# Side-chain preferences of a minibinder against a Chitinophagaceae response regulator

## The target and its site

The target was a response regulator from Chitinophagaceae, possibly a single domain of the full protein. The starting design was a helical minibinder of 81 residues.

Target sequence: MAKFTDVLLVEDDPITIMVCDRIIKMSSFAERVKSCENGKVGIEYLSGLAADCSAPTIIFLDINMPVMNGWDFLEEFDKIKSRFKSLPRIYLLSSTVDPEDYKKAKKFTLVQDFISKPLSKEALQNIN

Starting binder sequence: SSHRLLREGRPLLRFLRIVYAQVTRRYRRLVANGHGHHHDEDDEEDAGLTPEQRVERTRRRAEQIRSQYRALKSLVIDFAQ

Co-folded model of the target and the binder:
């Protein structure tokens, strides 16, 4: 039985999507993984969720994406989050650690932590 | 301790081979662009970019490739235990 029911991955790189999806499934972390190729597609998907108004429990969100980066995604999600009965826990994915990014992330209360890319089984095990 | 990946992980090994080939293809494209070779698709993506923006995109692509190789290594380690 997977730890979580629904996980959303917002990531523009198709290779990174394949690897993350594989790691999530092999770790029995989620029953369902939805992947969105950029922040705009991610916001459109969330805005289109229907009647029961439950957001995915976990969102993995890449910061550096074209079209709509992770920070832009967080701003847009704040505008729509009130429609959900349950809010997601958001983990930011980054290839490099930047102290200013940690400070910027603190203004978004749904952001739980940064996870260094690549996503690992150990990182998933630390999400309870 | 046995290497569970090699004994029971045939679908994982196929996945690793496919992804490794894709990452290696990206690496070869990056190297070719660094030697002055131009692909038509790279020229279209470069339209409107400053030289500084092209350098930064190349740096990000190199970092992505490094991260992807690290991810493949991590998958192997996770299943060698």
């Amino acid at each position: 039985m997977a730890k979580f029911t629904d996980v959303l991955l917002v990531e523009d790189d198709p290779i990174t999507i394949m690897v993350c999806d594989r790691i999530i499934k092999m770790s029995s972390f989620a029953e369902r993984v939805k992947s969105c190729e950029n922040g705009k597609v991610g916001i459109e998907y969330l805005s289109g969720l229907a009647a029961d108004c439950s957001a995915p429990t976990i969102i993995f969100l890449d910061i550096n994406m074209p079209v709509m980066n992770g920070w832009d995604f967080l701003e847009e999600f704040d505008k729509i989050k009130s429609r959900f009965k349950s809010l997601p826990r958001i983990y930011l994915l980054s290839s490099t650690v930047d102290p200013e990014d940690y400070k910027k992330a603190k203004k978004f209360t749904l952001v739980q932590d940064f996870i260094s890319k690549p996503l690992s089984k150990e990182a998933l095990q630390n999400i309870n | 301790s046995s290497h569970r990946l090699l004994r029971e992980g045939r679908p994982l090994l196929r996945f690793l081979r496919i992804v490794y080939a894709q990452v290696t293809r990206r690496y070869r494209r990056l190297v070719a662009n660094g030697h002055g070779h131009h692909h038509d698709e790279d020229d279209e993506e470069d339209a409107g970019l400053t030289p500084e923006q092209r350098v930064e995109r190349t740096r990000r692509r190199a970092e992505q490739i490094r991260s992807q190789y690290r991810a493949l290594k991590s998958l192997v380690i996770d299943f060698a235990q």

The site was a largely hydrophobic surface formed by the target's helical residues I15, T16, M18, V19, I23 and M26 and the loop residue P118, with charged groups at D13, R22 and K121. The binder met it with helices 1 and 3. All structures and effects on binding described here came from computation, not experiment. Each mutant was built from and compared with the best design so far, called the template.

## Helix 3 and the surface around target P118 and I23

The first mutation was A71->P, at a helix 3 alanine that packed on target P118. Predicted engagement of the target waned sharply, and the mutant could not be placed with confidence. Proline lacks the backbone amide hydrogen that a helix needs, so it probably distorted this stretch of the binding surface.

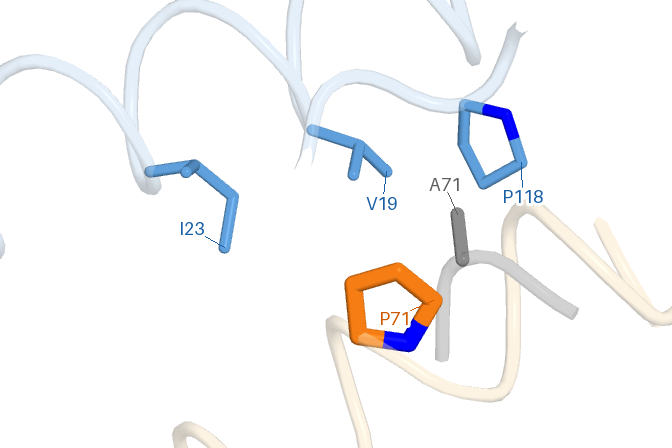
Binder A71->P near target V19, I23 and P118, with the old side chain gray, the new one orange and target residues blue, as in all close-ups. In every panel, a dashed line is a polar contact in that particular model; the text counts only contacts that most of the models share.

One turn along, L75->Q replaced a leucine that rested on target I23. The predicted outlook for binding was strongly negative, with no reliable model of the complex. A polar amide was presumably a poor partner for isoleucine, which cannot replace the hydrogen bonds that glutamine makes with water.

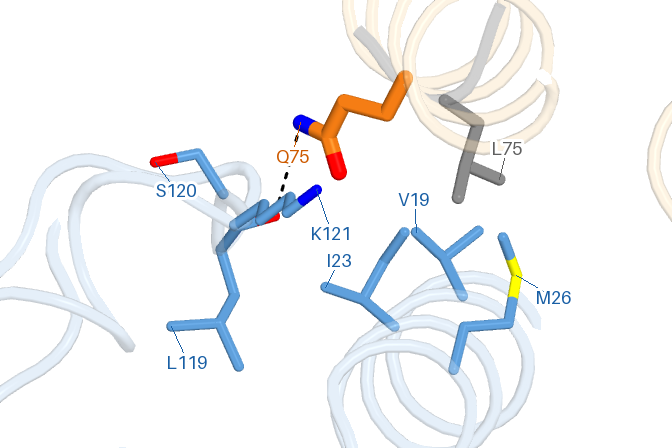
Binder L75->Q among target V19, I23, M26, L119, S120 and K121.

P11->A + L75->M changed the same leucine together with a helix 1 proline that only grazed target R22. According to the structural model, binding increased greatly, and this mutant became the template. Binder A11 still scarcely reached R22, but M75 now spread over target V19, R22, I23 and M26. Flexible, nonpolar methionine may have fitted this patch better than branched leucine, while alanine may have steadied helix 1. Neither mutation was tested alone, so the credit could not be divided.

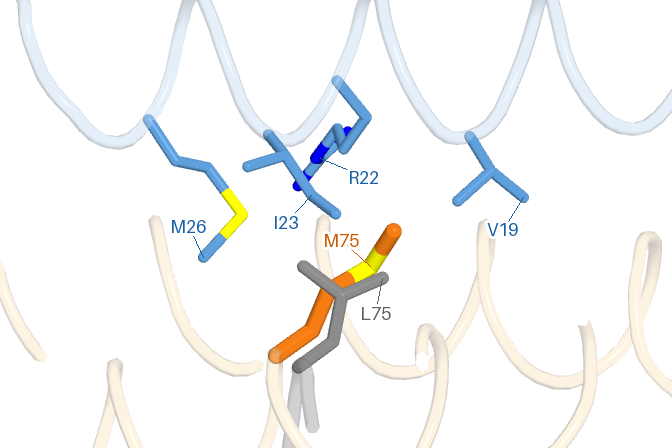
Binder L75->M beside target V19, R22, I23 and M26.

## Helix 1 from target M26 to D13

L12->N altered the helix 1 leucine that lay against target M26. It was predicted to weaken binding severely, and no dependable pose emerged. Asparagine is polar and favors helices less than leucine does, and either property could have mattered.

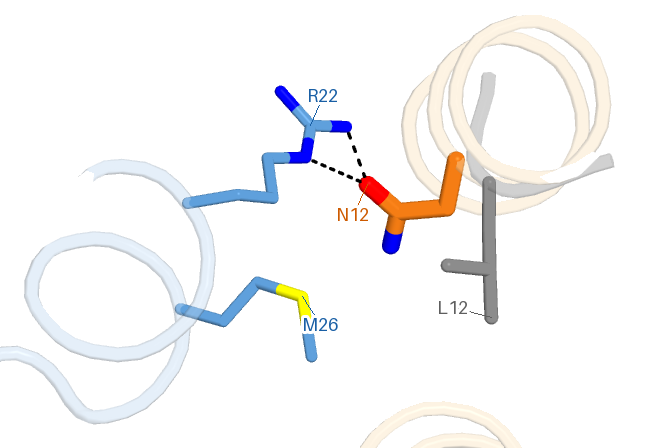
Binder L12->N near target R22 and M26.

L12->W + R26->I changed that leucine along with an arginine that formed a salt bridge with target D13 and packed on target I15. The result was a much worse predicted binder, whose position on the target was uncertain. Tryptophan may have been too bulky, and isoleucine could not pair with aspartate, but the two effects were not separable.

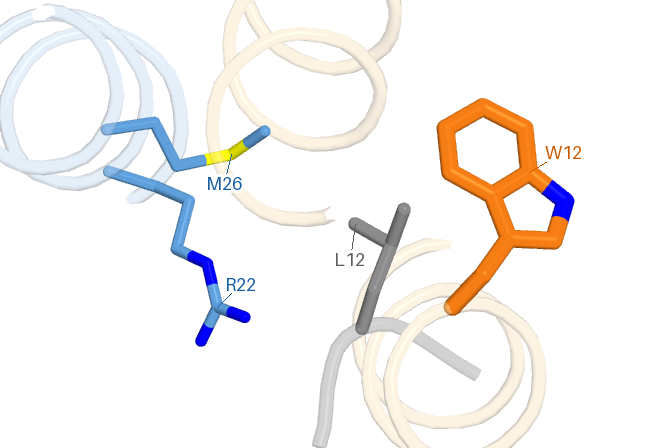
Binder L12->W near target R22 and M26, with the mutant laid onto the template's pose.

L12->G removed the side chain that touched target M26 altogether. Modelled engagement fell steeply, leaving no trustworthy arrangement of the two chains. Glycine offers almost no surface for packing and tends to loosen helices, which may explain the loss.

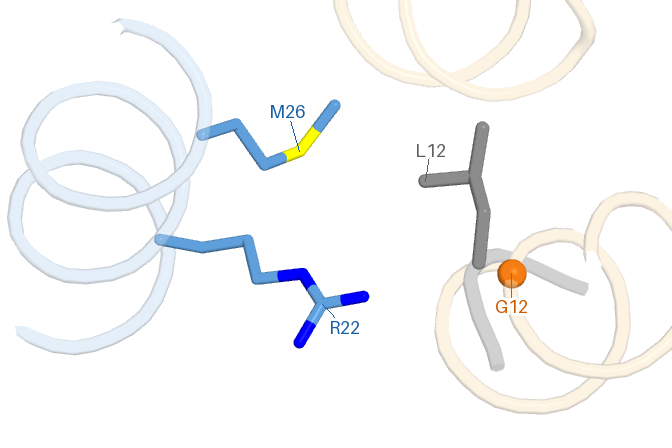
Binder L12->G near target R22 and M26.

R26->F + S67->L replaced the partner of target D13 and a helix 3 serine that lightly brushed target K117 and P118. The computed outlook was very unfavorable, and the binding mode was unresolved. Phenylalanine could in principle pack on target I15 but offered no charge to D13. The leucine's own contribution remained unknown.

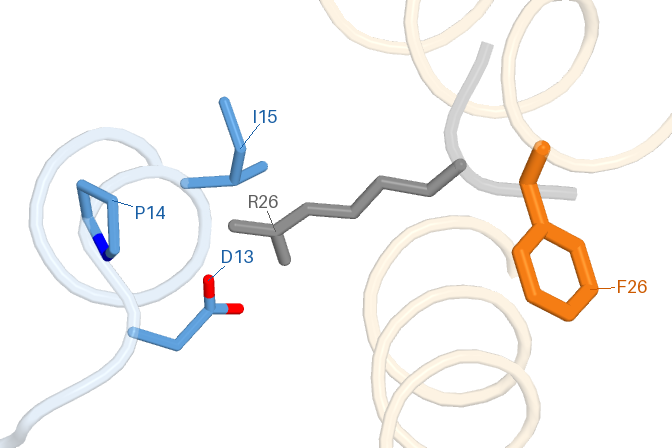
Binder R26->F near target D13, P14 and I15.

## The two helices around target V19 and I15

A71->G + L72->F changed neighbors in helix 3, the alanine on target P118 and a leucine in marginal contact with target V19. In the model, binding decreased greatly and no convincing complex formed. Glycine may have weakened the helix and its packing on P118, or phenylalanine may have crowded the interface.

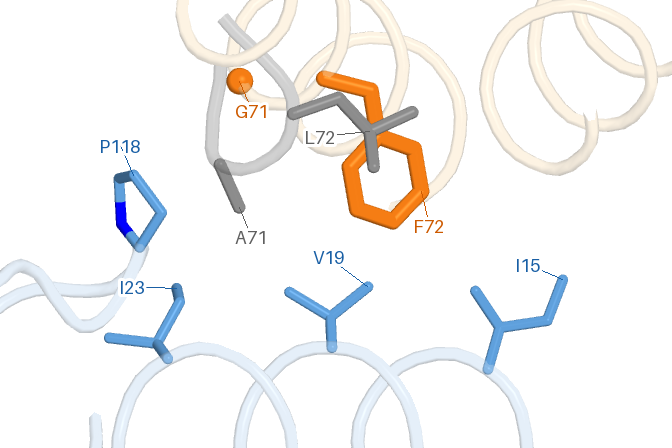
Binder A71->G + L72->F near target I15, V19, I23 and P118, with the mutant laid onto the template's pose.

R26->V altered only the arginine that reached target D13 and I15. It was expected to weaken binding drastically, and the pose became unreliable. This single mutation showed that the template depended on R26, plausibly for its salt bridge, although valine is also shorter and less suited to a helix.

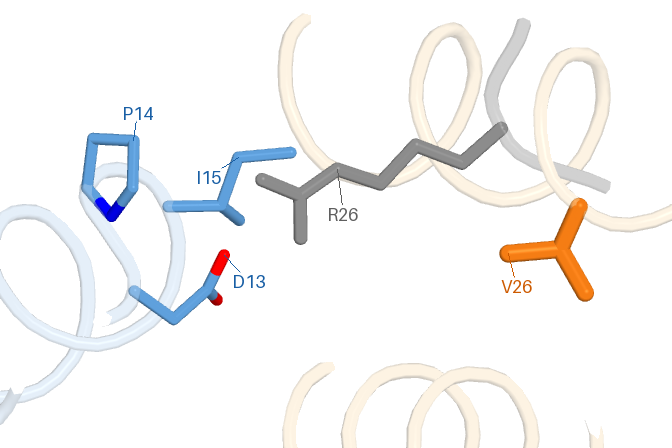
Binder R26->V near target D13, P14 and I15, with the mutant laid onto the template's pose.

A71->V enlarged the side chain facing target P118. This gave a worse predicted binder, though the decline was less severe than the earlier ones. Binder V71 kept P118 and added target V19 and I23. Elsewhere, binder R70 lost its packing on target P118, M75 on target V19, and D78 on target K121. The larger residue apparently made its own contacts at the expense of its neighbors.

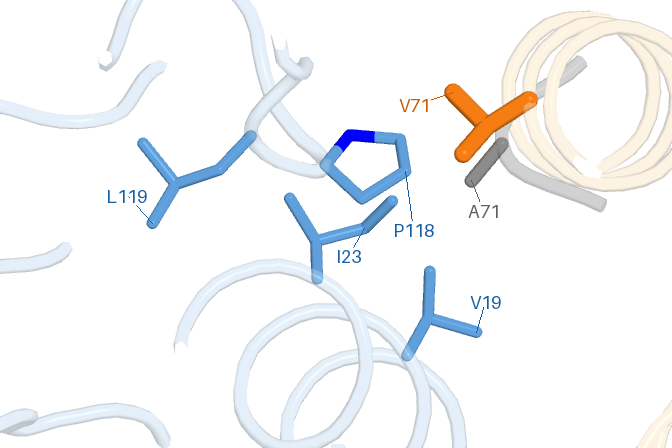
Binder A71->V among target V19, I23, P118 and L119.

F15->A + R26->V combined the valine substitution with truncation of a helix 1 phenylalanine that covered target M18, V19 and R22. Predicted engagement dropped heavily, with no credible placement of the binder. Because R26->V alone had already caused a large loss, this mutant said little about the missing ring.

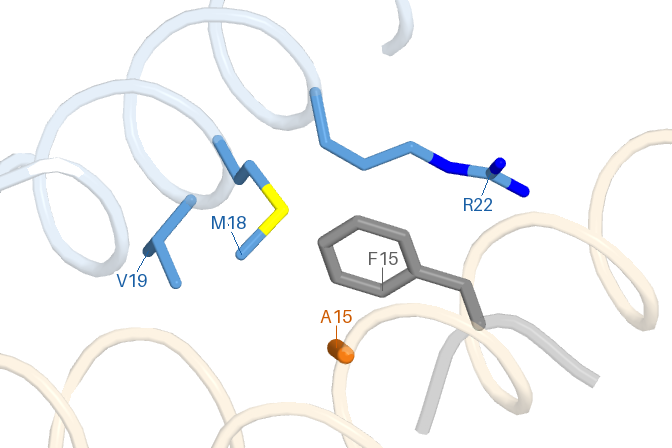
Binder F15->A near target M18, V19 and R22, with the mutant laid onto the template's pose.

A71->M put a longer, flexible side chain in place of the alanine on target P118. The predicted outlook was negative, though short of a collapse. Binder M71 packed on target V19 and P118. Binder V19 gained contact with the target's V19, and binder F79 with target M26 and K121, but binder M75 again lost target V19. Both enlargements at position 71 thus seemed to interfere with M75, and additional contacts did not amount to a better interface.

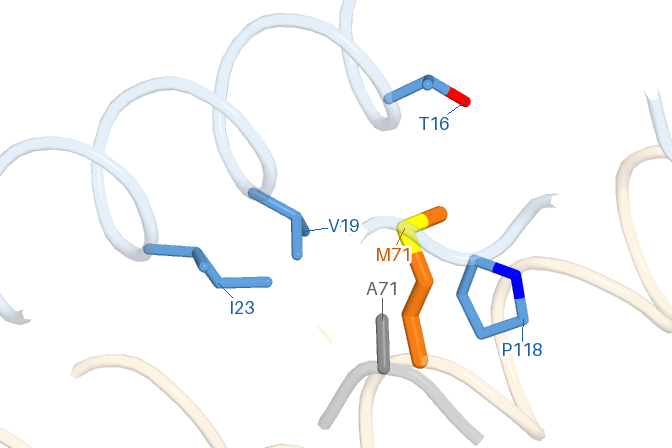
Binder A71->M among target T16, V19, I23 and P118.

## The face of helix 1 and the early turns of helix 3

F15->I + R26->Y replaced the ring lying on target M18, V19 and R22 and the arginine paired with target D13. The model indicated a large decrease in binding and supported no definite pose. Tyrosine can donate a hydrogen bond but carries no positive charge, and isoleucine lacks the ring's broad face. Either change could have been responsible.

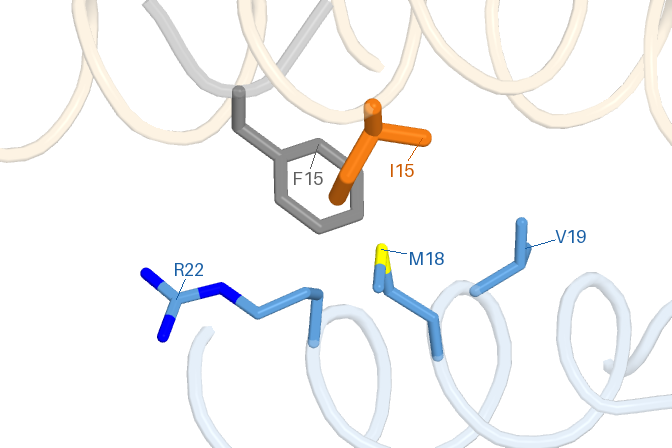
Binder F15->I near target M18, V19 and R22.

R26->M exchanged the arginine on target D13 and I15 for another long, unbranched residue. It was computed to weaken binding greatly, and the complex was poorly defined. Methionine retains much of arginine's reach and is comfortable in helices, so the result pointed to the charged group as the feature this template needed.

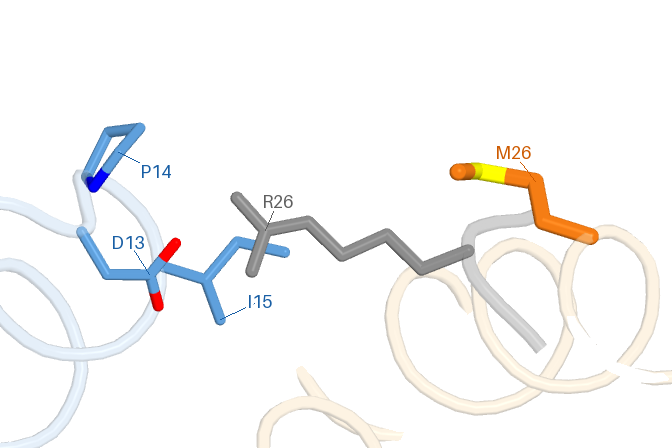
Binder R26->M near target D13, P14 and I15, with the mutant laid onto the template's pose.

L12->M was a conservative change to the leucine against target M26. The mutant was a far worse predicted binder and could not be positioned reliably. Since polar, minimal and similarly hydrophobic replacements had all fared badly, leucine's particular shape seemed to matter, and hydrophobicity alone was not enough.

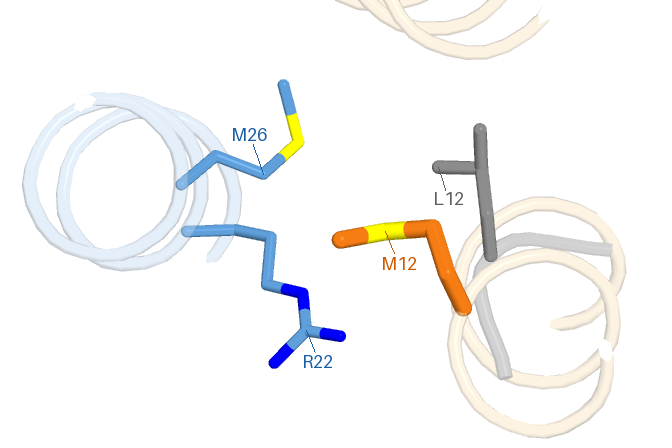
Binder L12->M near target R22 and M26.

F15->M changed only the phenylalanine over target M18, V19 and R22. Modelled engagement diminished sharply, again without a secure pose. A flat, rigid ring probably covered these residues in a way that a flexible chain could not.

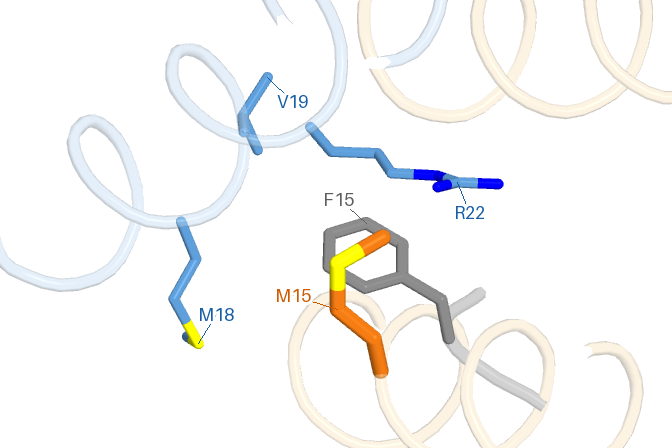
Binder F15->M near target M18, V19 and R22.

R57->K altered an arginine early in helix 3 that had no persistent contact with the target. The predicted outlook was strongly positive, and the mutant became the template. K57 made no steady contact either, but the binder shifted on the target. Binder E8 gained packing and a salt bridge with target R22, and binder L12 gained target M18. Meanwhile binder F15 left target R22, and binder Q22 and V23 left target I15. The contacts did not explain how this mild substitution moved the pose.

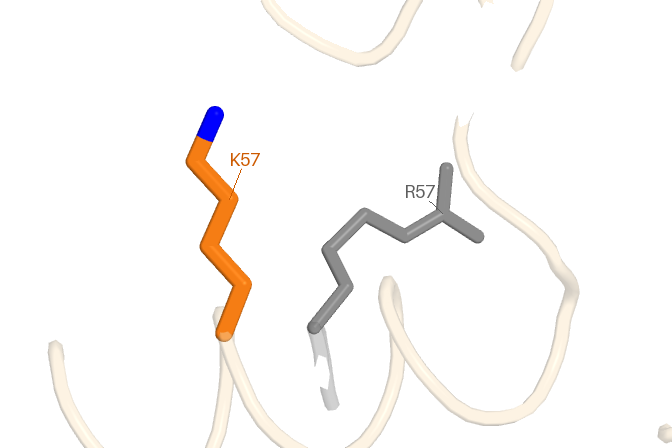
Binder R57->K, with the previous template laid onto the new pose and no target residue close enough to be drawn.

## The complete interface

The best design carried P11->A + R57->K + L75->M. It was predicted to bind far better than the starting design, and its interface was modelled with confidence.

Final binder sequence: SSHRLLREGRALLRFLRIVYAQVTRRYRRLVANGHGHHHDEDDEEDAGLTPEQRVEKTRRRAEQIRSQYRALKSMVIDFAQ

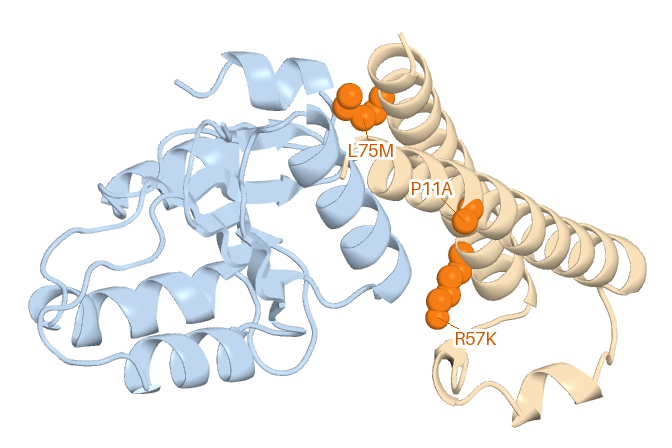
The whole final complex, with the target pale blue, the binder pale orange and side chains that differ from the start as orange spheres.

The predictions favored a nonpolar center supplied by both helices. In helix 1, binder L12 packed on target M18 and V19, F15 on target M18, L16 on target V19, and V19 on target I15. In helix 3, binder M75 spanned target I23, M26, S27 and K121, while V76 and F79 shared target M26. Binder I65 lay on target I15, L72 on target R22, and S67 and A71 on target P118.

Around this center, the models favored complementary polar groups. Binder E8 paired with target R22, D78 with target K121, and R61 with target D13, while Q68 hydrogen-bonded to target T16. D13 had an arginine partner in both the starting and final poses, though the role passed from R26 to R61. The substitutions at positions 12, 15, 26 and 71 all preceded the shift, so their lessons may not transfer fully.

On these predictions, a binder for this target should keep leucine at 12, an aromatic ring at 15, a small helix-forming residue at 71, a flexible hydrophobic residue at 75 and a positive charge within reach of target D13. It should avoid polar residues at 12 and 75, proline or glycine at the helical contacts, extra bulk at 71, and any mutation that leaves D13 unpaired.